User: A tryptophan in a loop near the target's N-terminus lies between two helices of my 92-residue minibinder. The target is a DUF1450 domain-containing protein from Alicyclobacillus.

Target: MAWDWMLIEVCDANPADCPELFALEQEFPGLSVLETACMSHCDLCASSPYVLLDGEMVTAPDTTALFDKVREELARRMADQRSEI

Starting binder: SQAAVRREVRRFLHLLIRGKKELRALKGASREVKIAFVKRALARGMRGFRHVIAILEGNPATPKNRRDKARVKKFHRLNRSFLKALLAKLEN

Computed backbone of the complex, before any changes:
């Protein structure tokens, strides 16, 4: 129906690199989560949870807050992408 | 190498992400400008897909490479389907 593919990238040293992040692929069929080496945010990489969502940083104080924030943003972007048609 | 394969996969995925952002930036553009962009985006996406698929098929089918190949095919299919539907709407 609507255009809804999205990419999450996570540094393999970051606290967000965990099974709960990858489980989001099942909640959002057009989403893919890619683990990668350093993404030029080494000062955050081991200490603060973050991901890149279509190249844009999303960060939060802990992984639970991060994943809630990511779910909200994914839902918002899917709605926006549908209306852009 | 595995790192080189992953870099080319990311390059392709970022190509598609760039296309999404460029299209969003064309929200106020004329119908003709949008049509021209969508045609270019389809061609660019096909070339990128052919390149990254050739790399993946030229390297060992490790579990990671198989997952990356599936990812590339999925994104190519979703992006192409969207752009073709949009083109049809713009031309009609």
């Amino acid at each position: 129906m609507a255009w809804d593919w999205m990419l999450i990238e996570v540094c393999d040293a970051n606290p967000a690199d965990c099974p709960e992040l990858f489980a989001l692929e099942q909640e959002f069929p057009g989403l893919s989560v890619l683990e990668t080496a350093c993404m030029s945010h080494c000062d955050l990489c081991a200490s603060s949870p973050y991901v890149l969502l279509d190249g844009e940083m999303v960060t939060a104080p802990d992984t639970t807050a991060l994943f809630d924030k990511v779910r909200e943003e994914l839902a918002r972007r899917m709605a926006d992408q549908r209306s852009e048609i | 190498s595995q790192a080189a394969v992953r870099r080319e996969v990311r390059r392709f995925l970022h190509l598609l992400i760039r296309g999404k952002k460029e299209l969003r930036a064309l929200k106020g553009a004329s119908r003709e400008v949008k049509i021209a962009f969508v045609k270019r985006a389809l061609a660019r996406g096909m070339r990128g897909f052919r390149h990254v698929i050739a790399i993946l098929e030229g390297n060992p089918a490790t579990p990671k490479n198989r997952r990356d190949k599936a990812r590339v095919k999925k994104f190519h299919r979703l992006n192409r389907s969207f752009l073709k539907a949009l083109l049809a709407k713009l031309e009609n």

How do they fit together?

Reply: The structures and outcomes here are all a model's predictions, with nothing measured at the bench. That tryptophan is the target's Trp5, surrounded by binder Leu16, Ile17 and Lys20 from helix 1 and Phe75, Leu78 and Asn79 from helix 3. These helices also cover target strands bearing Leu7, Glu9, Ser32 and Leu34.

User: What happens in a trial that changes binder Arg6 to Phe and Phe75 to Trp?

Reply: The model finds binding about as likely as before, so the starting design stays. On helix 1, Phe6 keeps contact with target Leu34 and trades a hydrogen bond to the Glu35 backbone for contact with Thr36. On helix 3, Trp75 keeps the same neighbours and adds a hydrogen bond to target Ser32, while binder Leu16 and Ile17 come away from Trp5. Gains and losses may cancel.

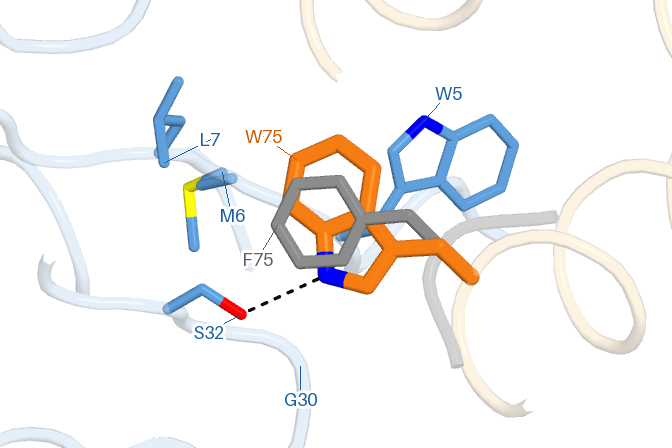
Phe75 to Trp, with the old side chain gray, the new one orange, and target Trp5, Met6, Leu7 and Ser32 blue. The close-ups each come from a single predicted structure, whose polar contacts are dashed; only those that persist from model to model count as bonds in the text.

User: And Arg6 to Leu together with Leu86 to Tyr?

Reply: This variant is more likely to bind, by the model, and becomes the best design so far. Leu6 also gives up the bond to the target's Glu35 backbone and rests against Leu34 and Thr36. On helix 3, Tyr86 reaches target Ile85, where leucine has no consistent partner. Both plausibly add nonpolar contact, but this trial cannot divide the credit.

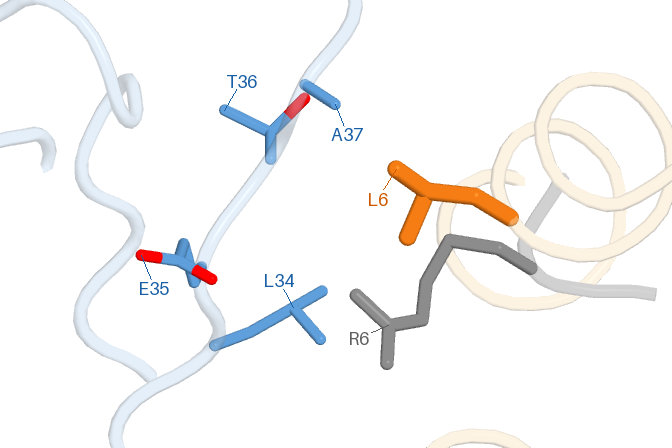
Arg6 to Leu, beside target Leu34, Glu35 and Thr36.

User: With those carried forward, what does Leu13 to Thr do?

Reply: Predicted binding becomes far less likely, and the mutation is dropped. Leu13, on helix 1, sits against target Leu7. Threonine touches both Leu7 and Leu34, but the binder shifts, parting its Lys20 from target Trp3 and its Lys21 from Glu56. A shorter, polar side chain probably seats the helix poorly on this hydrophobic patch.

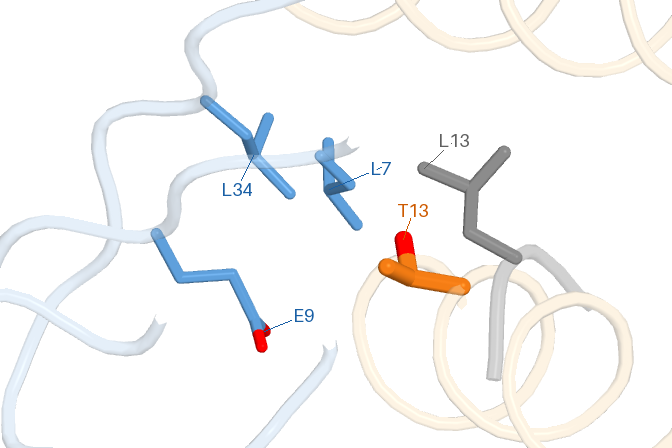
Leu13 to Thr, with target Leu7, Glu9 and Leu34.

User: How about Phe82 to His?

Reply: The modelled chance of binding hardly moves, so Phe82 stays. From helix 3, it touches target Met1, Trp3 and Ile85. Histidine loses Met1 but keeps the others, which may be enough.

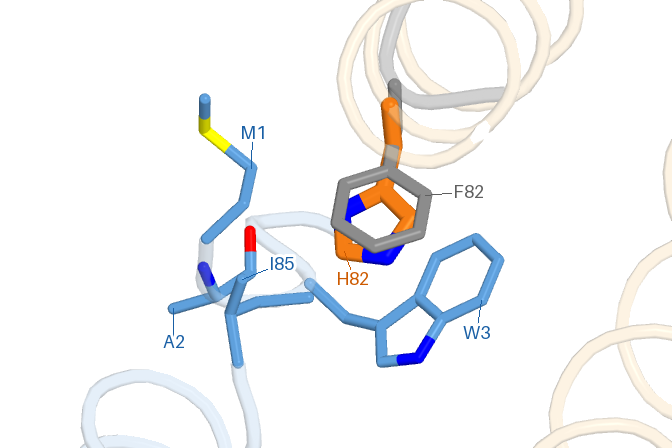
Phe82 to His, among target Met1, Trp3 and Ile85.

User: What comes of Asp68 to Gly?

Reply: By the model, that design is less likely to bind, so Asp68 is retained. The aspartate only grazes target Leu34, and glycine has no lasting contact. Nearby, binder Arg71 loses its hydrogen bond to target Ser32 and its contact with Leu34, pairing with Glu25 instead. Glycine's flexibility may also destabilize helix 3.

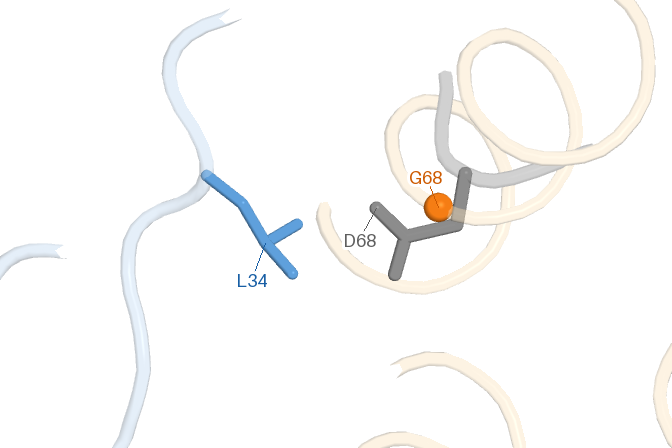
Asp68 to Gly, next to target Leu34.

User: What if Arg10 is changed to Met?

Reply: The model rates it less likely to bind, and arginine stays. On helix 1, Arg10 forms a salt bridge with target Glu9 and leans on Leu34. Methionine loses both and touches only Thr36, apparently too little in exchange.

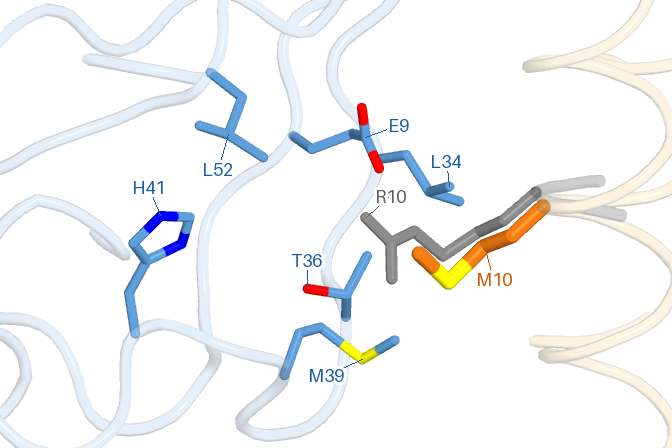
Arg10 to Met, with target Glu9, Leu34 and Thr36.

User: How does Leu16 to Asp fare?

Reply: Binding is far less likely in the prediction, so Leu16 is kept. This helix 1 leucine lies against target Trp5. The model cannot place the variant with confidence, leaving its contacts unknown. A reasonable inference is that a carboxylate pays heavily for shedding water against the tryptophan ring.

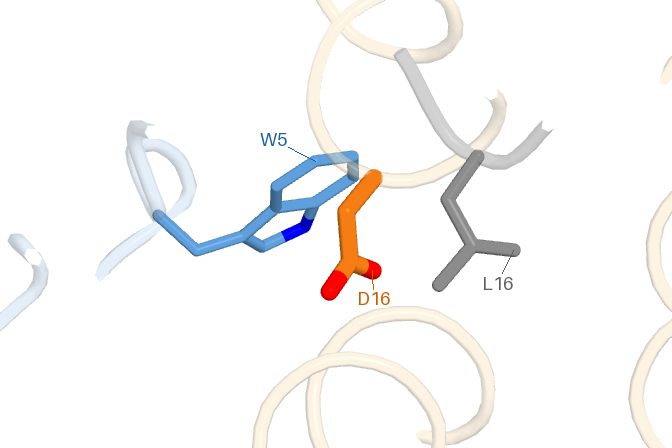
Leu16 to Asp beside target Trp5, with the variant laid onto the earlier design's pose.

User: And Phe75 to His?

Reply: Histidine makes the design more likely to bind, by the model, and joins the best design so far. Phe75 touches target Trp5, Met6, Leu7 and Ser32. His75 stays against Trp5 and Ser32 and hydrogen bonds to the serine. Elsewhere, binder Val9 reaches target Leu34 and Lys64 reaches Glu35, though Arg71 loosens its hold on Ser32 and Leu34. A smaller, more polar side chain may suit this spot beside a hydroxyl.

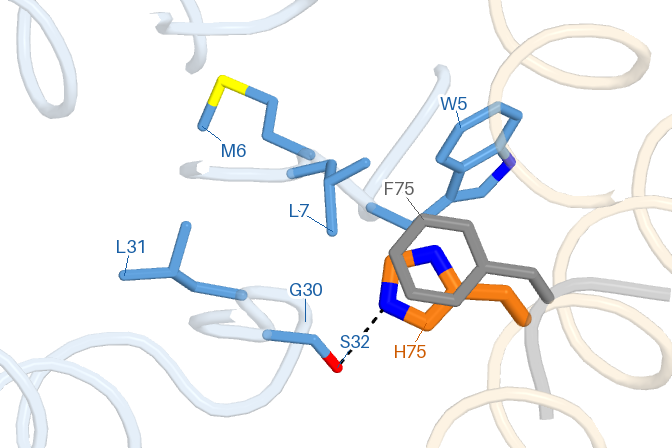
Phe75 to His, with target Trp5, Met6, Leu7 and Ser32.

User: From there, what about His75 to Ser?

Reply: The two are about equally likely to bind in the model, so His75 remains. Serine keeps target Trp5 but loses Ser32, while binder Leu78 gains contact with target Gly30. The hydrogen bond alone therefore seems not to explain histidine's advantage over phenylalanine, especially as Trp75 also makes it. Size or polarity fits the series better.

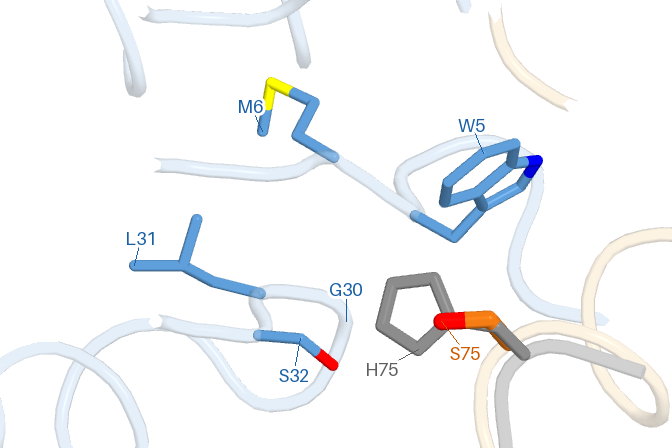
His75 to Ser, near target Trp5, Gly30 and Ser32.

User: What does Arg71 to Ile give?

Reply: It gives a design the model considers more likely to bind, now the best design so far. On helix 3, Arg71 pairs with target Glu25, touches Ser32 and hydrogen bonds to the Val33 backbone. Isoleucine gives up the polar bonds and settles against Ser32 and Leu34. Compact hydrophobic packing on this strand appears to be worth more than the bonds of a long, flexible arginine.

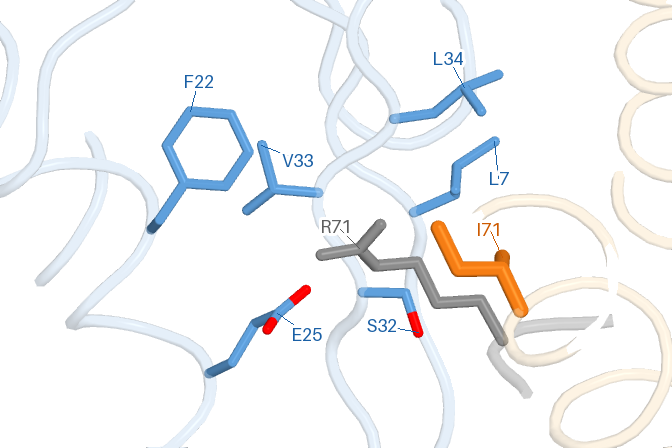
Arg71 to Ile, with target Glu25, Ser32, Val33 and Leu34.

User: And Ile71 to Asp at the same position?

Reply: The predicted likelihood of binding falls, so Ile71 is carried on. Aspartate hydrogen bonds to target Ser32, but loses Leu34 and brings a negative charge close to Glu25. Repulsion and lost packing could both contribute.

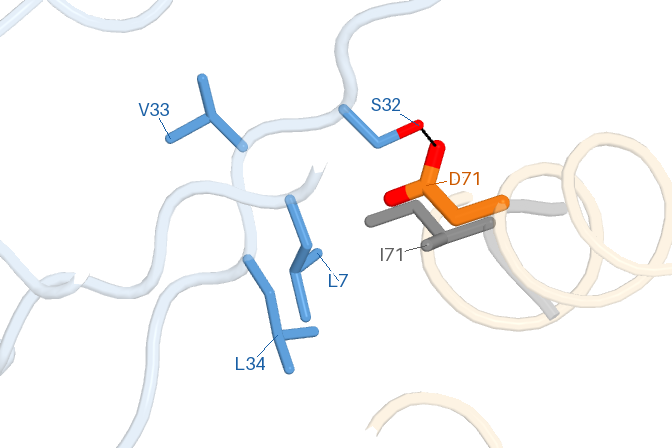
Ile71 to Asp, beside target Ser32, Val33 and Leu34.

User: Back on helix 1, how does Arg10 to Leu do?

Reply: It is about as likely to bind as the best design so far, by the model, and Arg10 stays. In this design, arginine pairs with target Glu9 and touches Thr36. Leucine loses the salt bridge but lies against Glu9, Leu34 and Thr36. That broader packing may compensate where methionine's does not, although the two trials start from different designs.

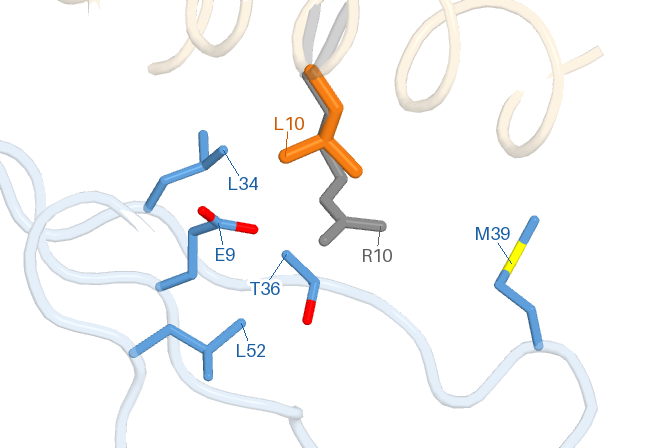
Arg10 to Leu, with target Glu9, Leu34 and Thr36.

User: What about Arg24 to Leu?

Reply: The model sees no real change in the chance of binding, so the mutation is not kept. Arg24, on helix 1, hydrogen bonds to target Gln81 and pairs with Glu84. Leucine instead touches Trp3, Gln81 and Ile85, while binder Lys27 takes over the Glu84 salt bridge, perhaps covering the loss.

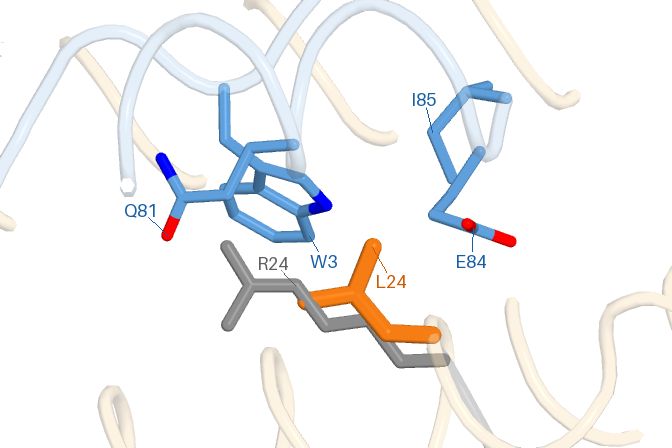
Arg24 to Leu, among target Trp3, Gln81, Glu84 and Ile85.

User: Suppose a trial combines Phe82 to Ile with Tyr86 to Leu?

Reply: Binding comes out roughly as likely in the prediction, and both aromatics stay. Ile82 keeps target Met1 and Trp3 but loses Ala2 and Ile85, while Leu86 keeps Ile85 and loses Met1. Between them, the smaller side chains seem to cover the target's two ends adequately.

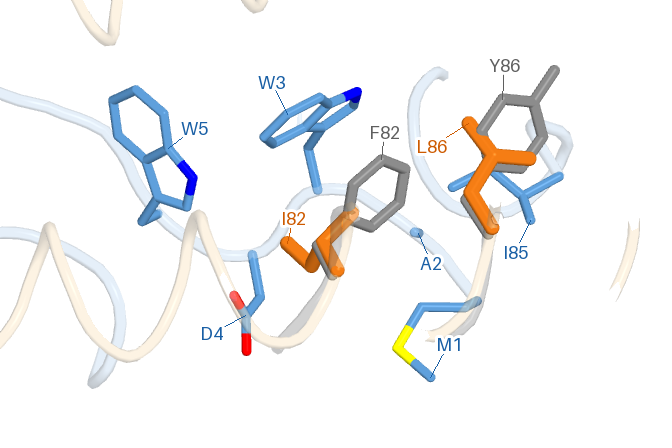
Phe82 to Ile and Tyr86 to Leu, with target Met1, Ala2, Trp3 and Ile85.

User: And Phe82 to Trp?

Reply: By the model, the odds of binding are much the same, leaving Phe82 in place. Tryptophan keeps phenylalanine's contacts and adds a hydrogen bond to the backbone of target Ala2. Binder Leu23 loses touch with target Trp3, however, which may offset the gain.

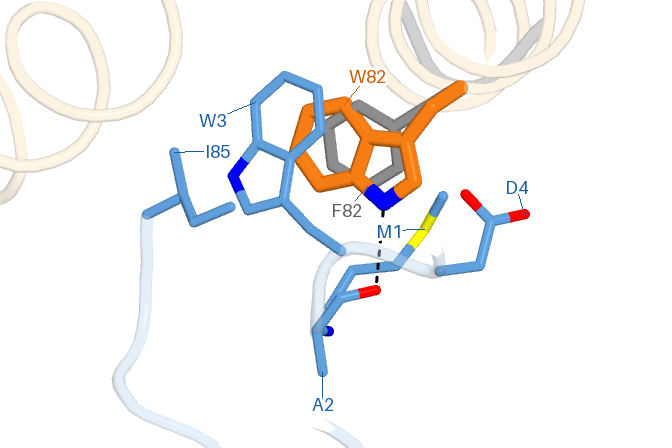
Phe82 to Trp, beside target Met1, Ala2, Trp3 and Ile85.

User: What happens with Lys21 to Met?

Reply: It is neither clearly more nor less likely to bind in the model, so Lys21 stays. This helix 1 lysine hydrogen bonds to the backbone of target Asp54 and forms a salt bridge with Glu56, whereas methionine merely brushes Asp54. The contacts do not explain why that loss costs so little.

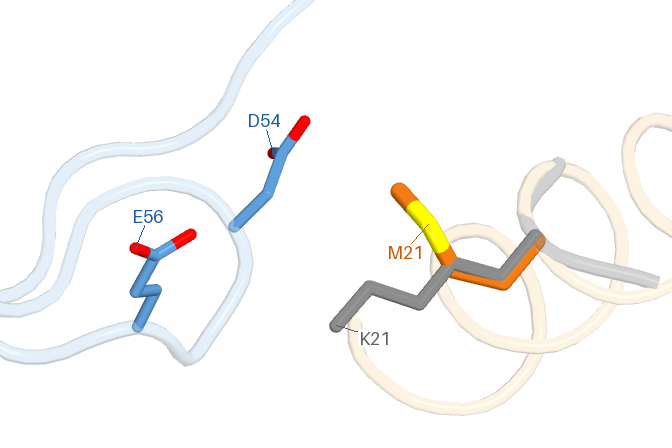
Lys21 to Met, next to target Asp54 and Glu56.

User: Which design is best overall?

Reply: The one carrying Arg6 to Leu, Arg71 to Ile, Phe75 to His and Leu86 to Tyr. The model is confident in its interface and finds it far more likely to bind than the start.

Its sequence is: SQAAVLREVRRFLHLLIRGKKELRALKGASREVKIAFVKRALARGMRGFRHVIAILEGNPATPKNRRDKAIVKKHHRLNRSFLKAYLAKLEN

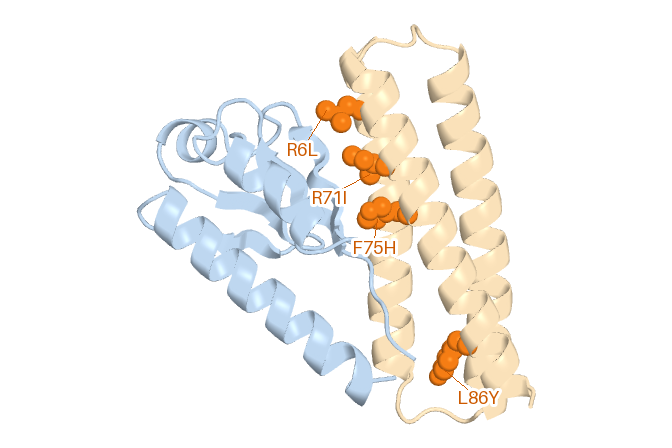
The whole final complex, with the target pale blue, the binder pale orange and the side chains that differ from the start as orange spheres.

User: So what does this target want from a binder?

Reply: The predictions favor hydrophobic side chains over the target's N-terminal loop and strands: binder Leu16 against Trp5, Leu13 against Leu7, and Ile71 against Ser32 and Leu34. At binder position 75, between target Trp5 and Ser32, they favor something smaller and more polar than phenylalanine, with histidine and serine faring alike. Leu6 and Tyr86 are favored as a pair, though tyrosine does not appear essential.

Around that core there is more freedom. Binder position 82 accepts several rings, and positions 21 and 24 tolerate the nonpolar replacements tried. Position 10 suits arginine paired with target Glu9 or a well-packed leucine, while methionine does worse.

The predictions argue most strongly against putting polarity into the hydrophobic contacts, as threonine at binder position 13 and aspartate at 16 do. They also disfavor glycine at 68, within helix 3, and a negative charge at 71, close to the target's Glu25.